# Designing a nanobody against ribosomal protein L30e, one substitution at a time

A tyrosine on a surface strand is the most distinctive feature of this site: a broad aromatic ring with greasy neighbors on one side and charged ones on the other. It belongs to the 50S ribosomal protein L30e of a Thermoplasmata archaeon, a component of the large ribosomal subunit. The binder is a nanobody, a single antibody domain that grips mainly with three loops, CDR1, CDR2 and CDR3.

Target, L30e: MNAVDIIRNLSRQGKVLYGADQARKSLERGIEVKLIIMAKNCPKDKREKIEKLAVERKVPIYYYDDTAENLGILCGKPFVVTTLTVLDNGSVDISPLLSGVSNYE

Starting nanobody: QVQLVESGGGLVQAGGSLRLSCAASGSNLLFLLMGWYRQAPGKQRELVATILFSGGTDYADSVKGRFTISRDNAKNTVYLQMNSLKPEDTAVYYCRHQPAGSRGGVDYWGQGTQVTVSS

Modelled complex:
Amino acid sequence: MNAVDIIRNLSRQGKVLYGADQARKSLERGIEVKLIIMAKNCPKDKREKIEKLAVERKVPIYYYDDTAENLGILCGKPFVVTTLTVLDNGSVDISPLLSGVSNYE
Amino acid sequence: QVQLVESGGGLVQAGGSLRLSCAASGSNLLFLLMGWYRQAPGKQRELVATILFSGGTDYADSVKGRFTISRDNAKNTVYLQMNSLKPEDTAVYYCRHQPAGSRGGVDYWGQGTQVTVSS
């Protein structure tokens, strides 16, 4: 299952939060976060803050290789999604996203 | 398999400069956290500098203002510019890929490059 399919399934079957502010707040508050998914054009100041918190909280980040506009479309949302916070993956296997390894092979 | 290869070490006089490079090969890992560590003879390996994907940096107190970490995502390469070098900077310098969490991350170390600073 490729990254696009995994993210789509997470948005439909998982427990997720949308937006950079929700990601930041979740990490600051110490909520258990399984994965952060970040769009290519997330503003640098928001991206850097989330990255630092994710390192401190030992939360992996997957860098989605497309825009926040397209991430929103992928999640079936009528708004731009710069960051997706995965709280619970349910039955969706997220291990391909956790390595940071491209499926380029 | 990811391989991290350091280069740019050598012998330099105190006050001089060196630029270390670390090229990652064999993977399209998109660079959560990269770092430089060093180990002087008879001492434990210590953190020198780290850099986030976004370019945010952090430095050990002993190198602040003298060393600059940077990255080139297009070349999958991280750099350490070392200025105003002192004899106490003499060490083997290692590049490391630090996973942000234990899941899906793999901890990679380079083989190291020797930096020797003479007085």

Residues are counted sequentially along each chain, not by an antibody numbering scheme. The tyrosine is Tyr63. Beside it on the strand are Ile61 and Tyr62; a nearby helix offers Glu48, Glu51, Lys52, Ala54 and Val55; and a loop runs from Leu98 through Ser99 and Gly100 to Val101.

Every structure and every outcome below is a model's prediction, so experiments could tell a different story. The parent is always the best design so far, and it changes only when a variant improves on it. At the outset the modelling cannot settle on how the starting nanobody sits against L30e, so its contacts cannot be read.

## 1. L52R

This substitution replaces a greasy CDR2 leucine with a long, positively charged arginine. Relative to the parent, L52R is predicted to make the interaction with the target weaker. Neither version has a reliable placement, so contacts cannot explain the result. One possibility is size: arginine reaches much further than leucine and may not fit. The parent keeps Leu52.

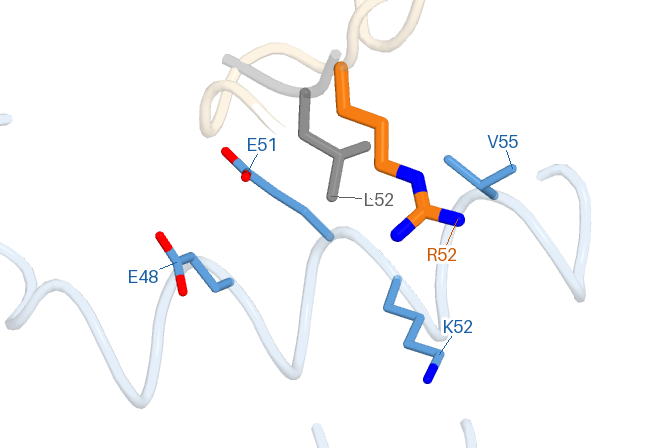
L52R in close-up, with the old side chain in gray, the new one in orange, and target residues Glu48, Glu51, Lys52 and Val55 in blue. These views use one predicted model apiece and draw its polar contacts as dashes; the text follows the consensus of the predictions, so the two can differ.

## 2. A100D

Position 100 lies in CDR3, where a tiny, uncharged alanine becomes a negatively charged aspartate. A100D leaves the binder's predicted hold on the target looser than the parent's. Again no dependable contacts exist before or after. Aspartate's charge is costly to bury without a partner, which may be the trouble here. Ala100 stays.

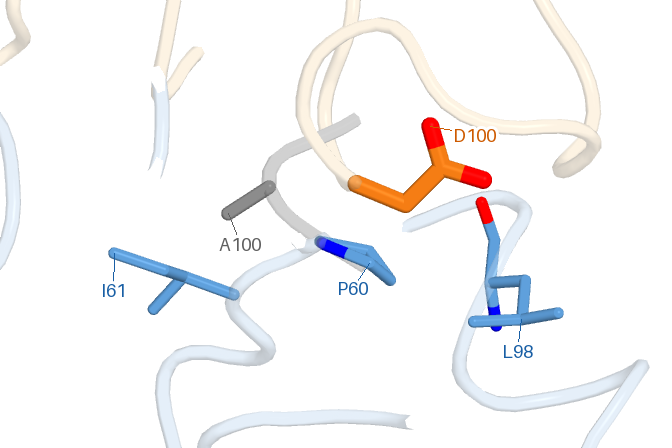
A100D, with the old binder laid onto the new pose, near target residues Pro60, Ile61 and Leu98.

## 3. L33V and S54N

Two loops change at once: leucine becomes the shorter valine at CDR1 position 33, and serine becomes the larger, still polar asparagine at CDR2 position 54. With L33V and S54N in place, binding to the target is predicted to be weaker than for the parent. The placement remains unsettled, and the pair alone cannot show which substitution is responsible. Neither is kept.

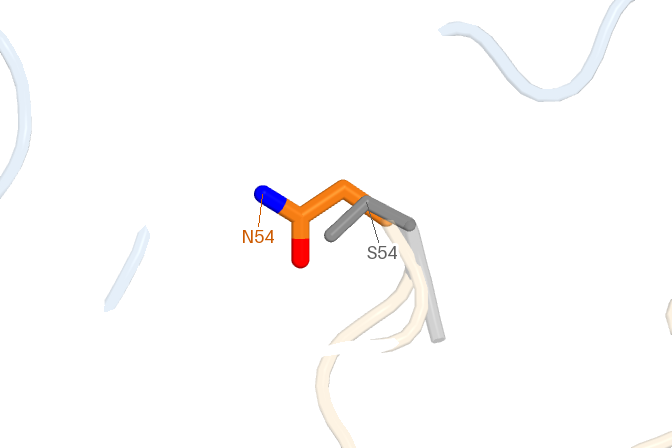
S54N, with the old binder laid onto the new pose; no target residue is close enough to be drawn.

## 4. S54N

Here the asparagine at position 54 is tried by itself, with Leu33 left alone. Due to S54N, the predicted interaction is undermined. So this substitution is unfavorable without any help from L33V, whose own effect stays unknown. Asparagine is bulkier than serine, and that extra size may be unwelcome, though no trustworthy contacts are available to confirm it. Ser54 remains.

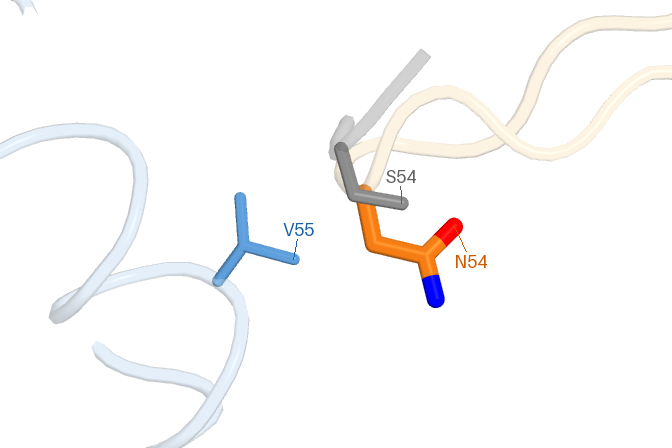
S54N alone, with the old binder laid onto the new pose, near target residue Val55.

## 5. S54R

The same CDR2 serine now becomes arginine, which is far longer and carries a positive charge. Predicted binding after S54R is weaker. Acidic residues on L30e might seem to invite a positive charge, but the model gives no reliable placement in which to look for such a pairing. Like asparagine, arginine is larger than serine, so size is again a plausible cause. The parent is unchanged.

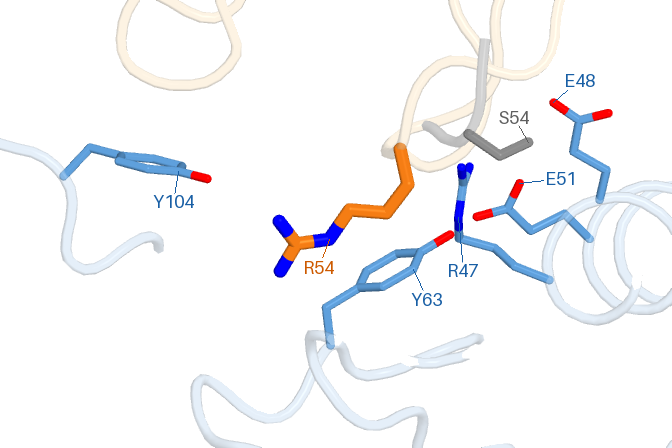
S54R in close-up, with target residues Arg47, Glu48, Glu51, Tyr63 and Tyr104.

## 6. L32Y

In CDR1, leucine 32 gives way to tyrosine, which brings an aromatic ring and a polar hydroxyl group. Introduce L32Y and what you get is a predicted decline in binding. Contacts cannot be compared, because neither model is settled. Tyrosine is both larger and more polar than leucine, and either property could count against it. Leu32 is retained.

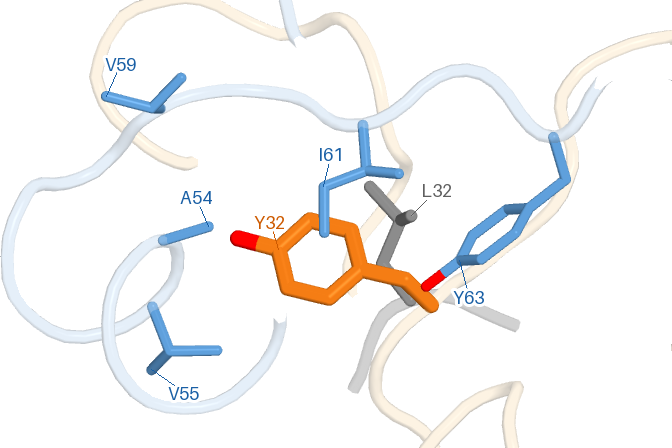
L32Y in close-up, with target residues Ala54, Val55, Val59, Ile61 and Tyr63.

## 7. G104P

This CDR3 substitution trades glycine, the most flexible residue, for proline, one of the most rigid. Relative to the parent, G104P makes the predicted interaction with the target far stronger. The model can now place the nanobody on L30e, yet Pro104 itself has no lasting contact there. Contacts therefore do not account for the gain; a stiffer loop is one possible explanation. G104P is carried forward into the new parent.

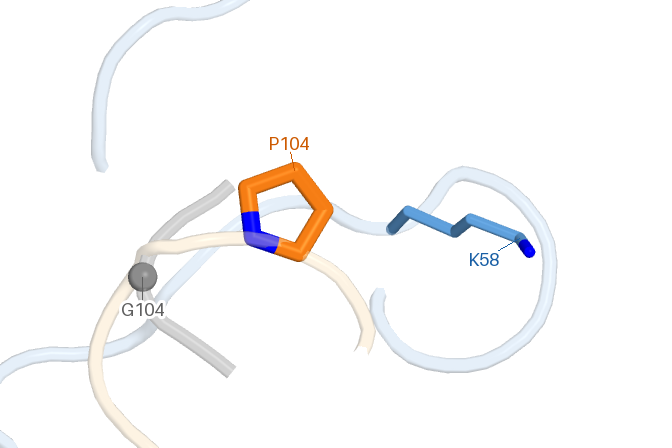
G104P, with the old binder laid onto the new pose, near target residue Lys58.

## 8. G101W

Next to change is a CDR3 glycine that, in the parent, makes only light contact with the target's Pro60, Leu98, Ser99 and Gly100. Tryptophan is the largest side chain available. G101W leaves the predicted hold of the binder on the target far looser than the parent's. Trp101 rests against Ser99, but Leu29 of the binder loses its packing on Gly100, and Ser102 loses a backbone-to-backbone hydrogen bond with Leu98. The ring is probably too bulky for this spot. Gly101 stays.

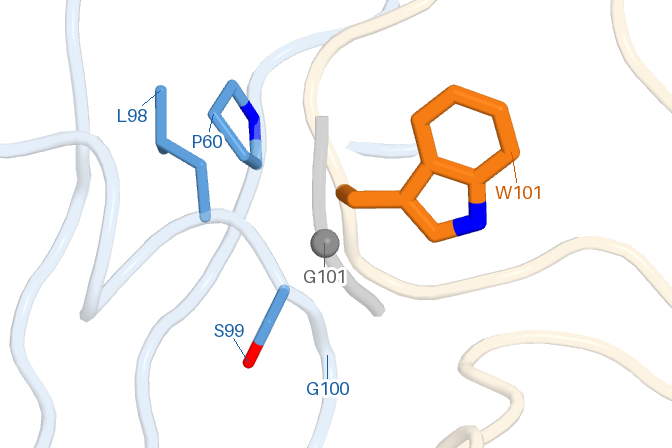
G101W in close-up, with target residues Pro60, Leu98, Ser99 and Gly100.

## 9. L29I, G101F and S102A

One CDR1 and two CDR3 substitutions arrive together. With L29I, G101F and S102A in place, binding to the target is predicted to be weaker than for the parent. Phe101 packs against Leu98, Ser99 and Gly100, and the binder's Pro104 gains contact with Lys58. Against that, Ile29 touches Gly100 only lightly, while position 102 gives up its packing on Leu98 and its backbone hydrogen bond there. Those losses may outweigh the new aromatic contact, but the blame cannot be divided among the three. None is kept.

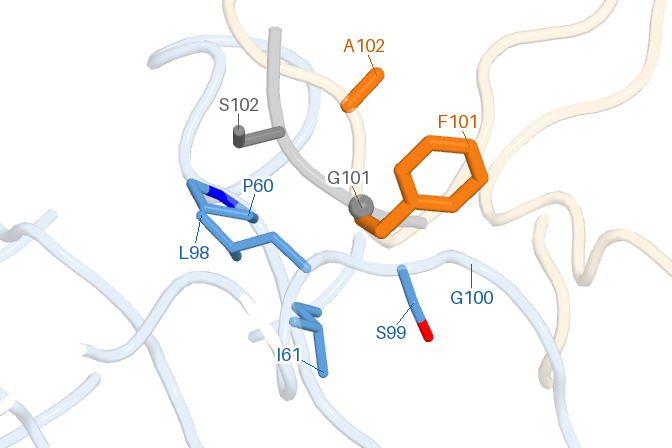
G101F and S102A in close-up, with target residues Pro60, Ile61, Leu98, Ser99 and Gly100.

## 10. L29E and L30I

Two neighboring CDR1 leucines change, one to negatively charged glutamate and the other to the similarly greasy isoleucine. Due to L29E and L30I, the predicted interaction is reinforced. Leu29 packed on the target's Gly100; Glu29 instead brushes Ser99, Gly100 and Val101. Ile30 keeps the backbone hydrogen bond with Gly100 and the packing on Ser102 that Leu30 had, and adds contact with Tyr63. That greasy contact with an aromatic ring may help, although the two substitutions were not separated. Both join G104P in the new parent.

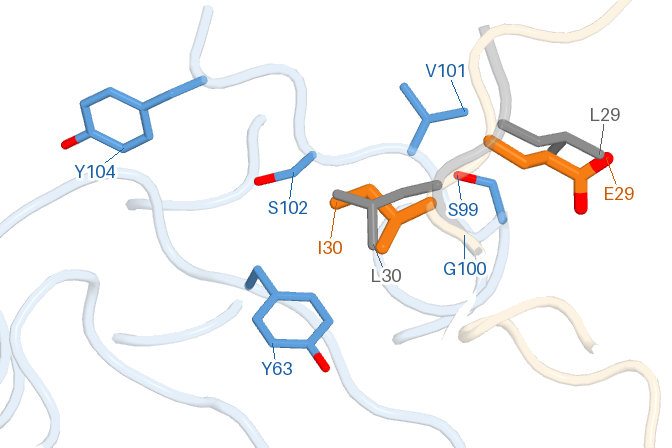
L30I and L29E in close-up, with target residues Tyr63, Ser99, Gly100, Val101, Ser102 and Tyr104.

## 11. G101T

Position 101 now receives threonine, a small side chain with a hydroxyl group. Predicted binding after G101T is weaker. Thr101 does find partners: it packs on Leu98, and its side chain hydrogen-bonds to the backbone of Gly100. Meanwhile Ile30 loses its backbone hydrogen bond with Gly100, and Ser102 no longer packs on Pro60. The likeliest reading is that these gains do not repay the losses. The parent keeps Gly101.

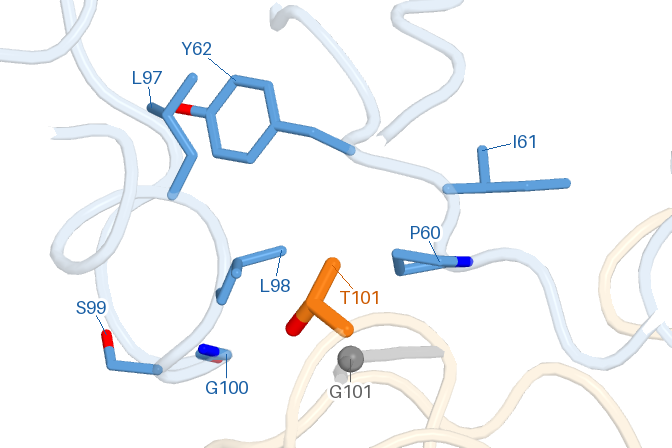
G101T in close-up, with target residues Pro60, Ile61, Tyr62, Leu97, Leu98, Ser99 and Gly100.

## 12. L32Y, G101F and G105T

This variant combines a CDR1 substitution with two in CDR3. Introduce L32Y, G101F and G105T and what you get is a steep predicted decline in binding. In the parent, Leu32 packs among Glu51, Ala54, Val55 and Ile61, while Gly101 and Gly105 make only light contacts, the latter with Lys58. With the substitutions, the model loses its settled placement altogether. A larger, more polar tyrosine probably suits Leu32's mostly greasy surroundings poorly, but the other two changes may contribute. All three are dropped.

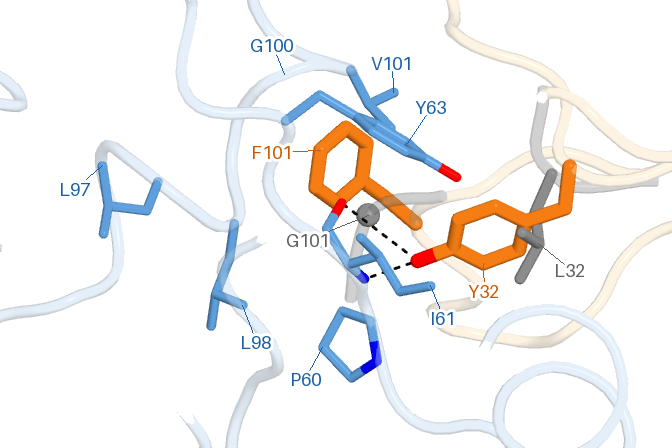
L32Y and G101F in close-up, with target residues Pro60, Ile61, Tyr63, Leu97, Leu98, Gly100 and Val101.

## 13. E29D, L32Y and S102N

Glutamate 29 shortens to aspartate with its charge intact, Leu32 becomes tyrosine, and Ser102 becomes the larger asparagine. Relative to the parent, E29D, L32Y and S102N together make the predicted interaction with the target far weaker. The parent's Ser102 packs on Pro60 and Leu98 and shares a backbone hydrogen bond with Leu98; Glu29 makes light loop contacts. No dependable placement survives in the variant. L32Y is a reasonable suspect, having fared poorly alone, but the shares of E29D and S102N are unknown. The parent stands.

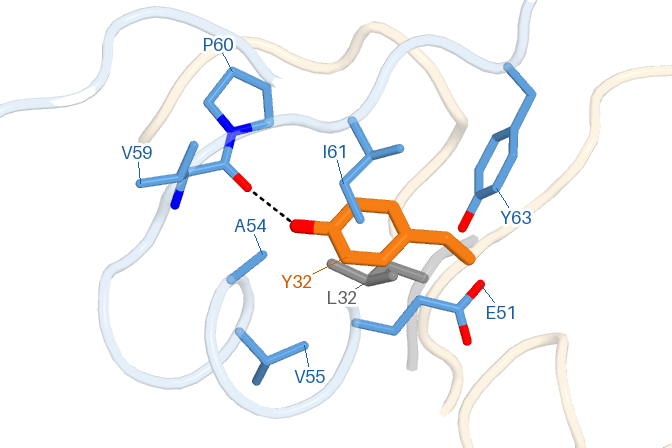
L32Y in close-up, with target residues Glu51, Ala54, Val55, Val59, Pro60, Ile61 and Tyr63.

## 14. L52F

CDR2 position 52 is revisited, this time with a greasy aromatic ring. L52F leaves the binder's predicted hold on the target far looser than the parent's. Phe52 keeps Leu52's packing on Glu51 and Lys52 and even adds Val55. However, Ile30 loses contact with Ser102, and Leu32 with Ala54. The larger ring may be disturbing its neighbors, which would also fit the poor showing of arginine here. Leu52 remains.

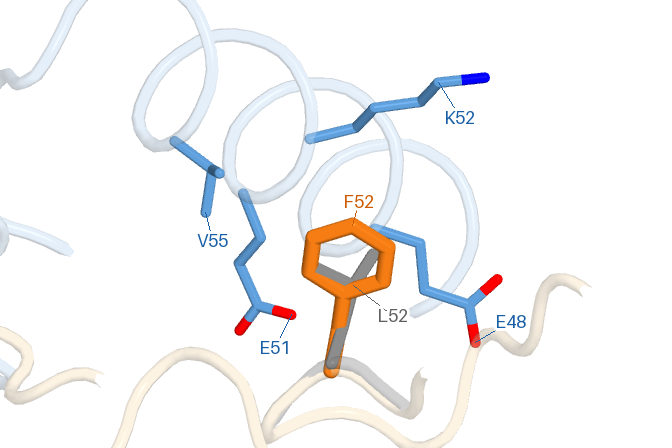
L52F in close-up, with target residues Glu48, Glu51, Lys52 and Val55.

## 15. G101T and P104G

Threonine returns at position 101, while proline 104 reverts to the original glycine. With G101T and P104G in place, binding to the target is predicted to be weaker than for the parent. Thr101 again packs on Leu98 and hydrogen-bonds through its side chain to the backbone of Gly100. Ile30 loses its backbone bond with Gly100, and Ser102 loses both its packing on Pro60 and its backbone bond with Leu98. Those missing contacts plausibly explain the result. Neither position 104 residue has a lasting contact. The parent is kept.

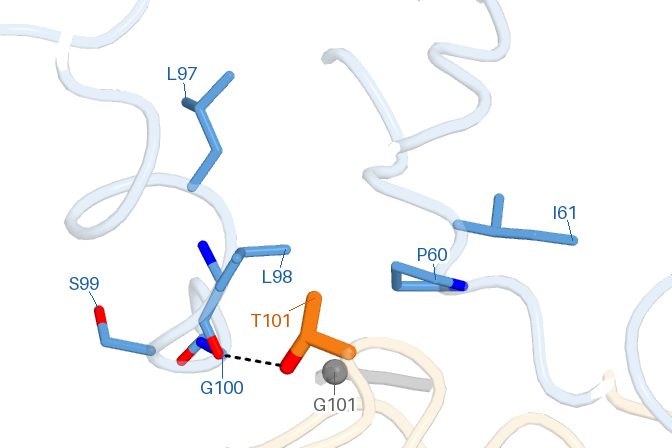
G101T in close-up, with target residues Pro60, Ile61, Leu97, Leu98, Ser99 and Gly100.

## 16. L32Y and F53L

Tyrosine replaces Leu32 in CDR1, and leucine replaces the aromatic Phe53 in CDR2. Due to L32Y and F53L, the predicted interaction is badly undermined. Phe53 packs on Tyr63 in the parent, and Leu32 on Glu51, Ala54, Val55 and Ile61; the variant has no settled placement to compare. Losing an aromatic ring opposite Tyr63 may hurt, but L32Y clouds the picture. Both original residues stay.

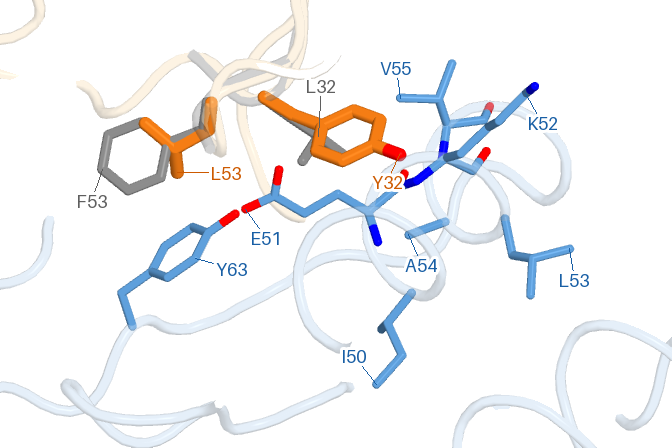
L32Y and F53L, with the variant laid onto the earlier design's pose, near target residues Ile50, Glu51, Lys52, Leu53, Ala54, Val55 and Tyr63.

## 17. G101T, P104G and D107S

The variant-15 pair returns with one addition: CDR3 aspartate 107 becomes an uncharged serine. Predicted binding after G101T, P104G and D107S is stronger. Thr101 now packs on Tyr62, Leu97 and Leu98, and hydrogen-bonds to Ser99 through both backbone and side chain. Ser54 gains contact with Glu48, Ala100 with Tyr63, and Arg103 with Leu98. Some contacts go, including Ile30's backbone bond with Gly100. Since the pair alone was weaker, D107S makes the difference in this setting, yet residue 107 has no lasting target contact, so its role is unexplained. All three substitutions are carried forward.

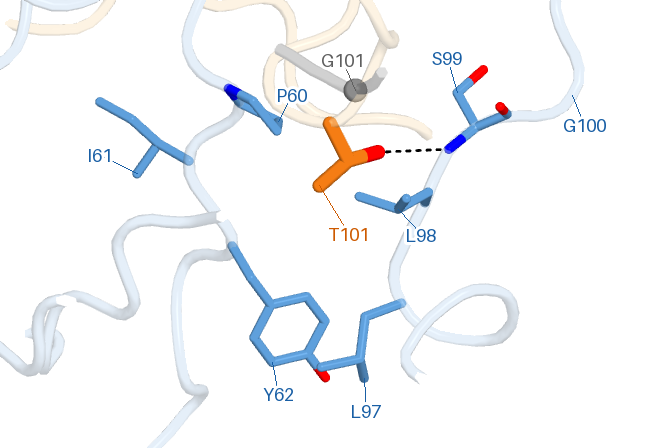
G101T in close-up, with target residues Pro60, Ile61, Tyr62, Leu97, Leu98, Ser99 and Gly100.

## The design that comes out on top

The last variant is the overall best, predicted to bind far better than the starting design, and with a confidently modelled interface. It differs from the start by L29E, L30I, G101T and D107S; position 104 is glycine once more.

Best design: QVQLVESGGGLVQAGGSLRLSCAASGSNEIFLLMGWYRQAPGKQRELVATILFSGGTDYADSVKGRFTISRDNAKNTVYLQMNSLKPEDTAVYYCRHQPATSRGGVSYWGQGTQVTVSS

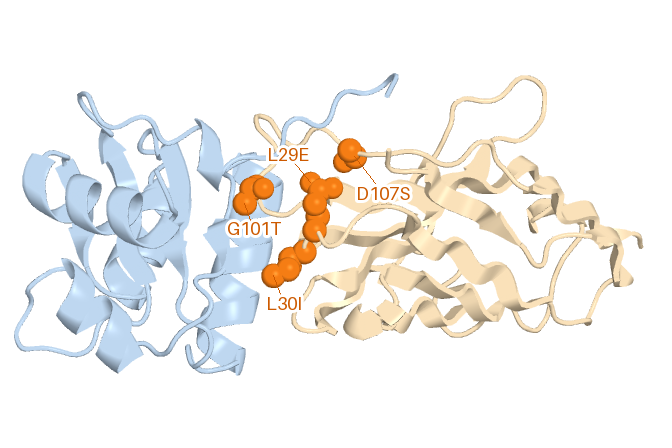
The whole final complex, with the target in pale blue, the binder in pale orange, and the side chains that differ from the start as orange spheres.

## What this target wants from a binder

The predictions favor a greasy center. Leu32 packs on Glu51, Val55 and Ile61, and Leu33 on Val55. Position 32 should stay leucine: tyrosine fails alone and in every combination. Around Tyr63, the best model places Ile30, Phe53 and Ala100. Keeping an aromatic at 53 is sensible but not proven, since its only replacement came alongside L32Y. At 100, small and uncharged looks better than acidic.

Along the helix, moderate size matters. Leu52 packs on Glu51 and Lys52, and both larger replacements do worse. Ser54 hydrogen-bonds to Glu51 through backbone and side chain, and asparagine and arginine are each worse there.

At the Leu98 to Val101 loop, Glu29 hydrogen-bonds to Ser99, though its benefit was never separated from that of Ile30. Position 101 wants something small. Threonine pays off only alongside P104G and D107S, while the big aromatics did poorly, tryptophan on its own and phenylalanine in combinations. Proline at 104 helped greatly at first, but the best design does without it, so its value depends on the rest of the loop.

The broader advice is to match greasy side chains to Val55, Ile61 and Tyr63, keep polar contacts small near Glu51 and Ser99, and avoid bulk at 52, 54 and 101. Whether any of these nanobodies truly binds L30e remains to be tested.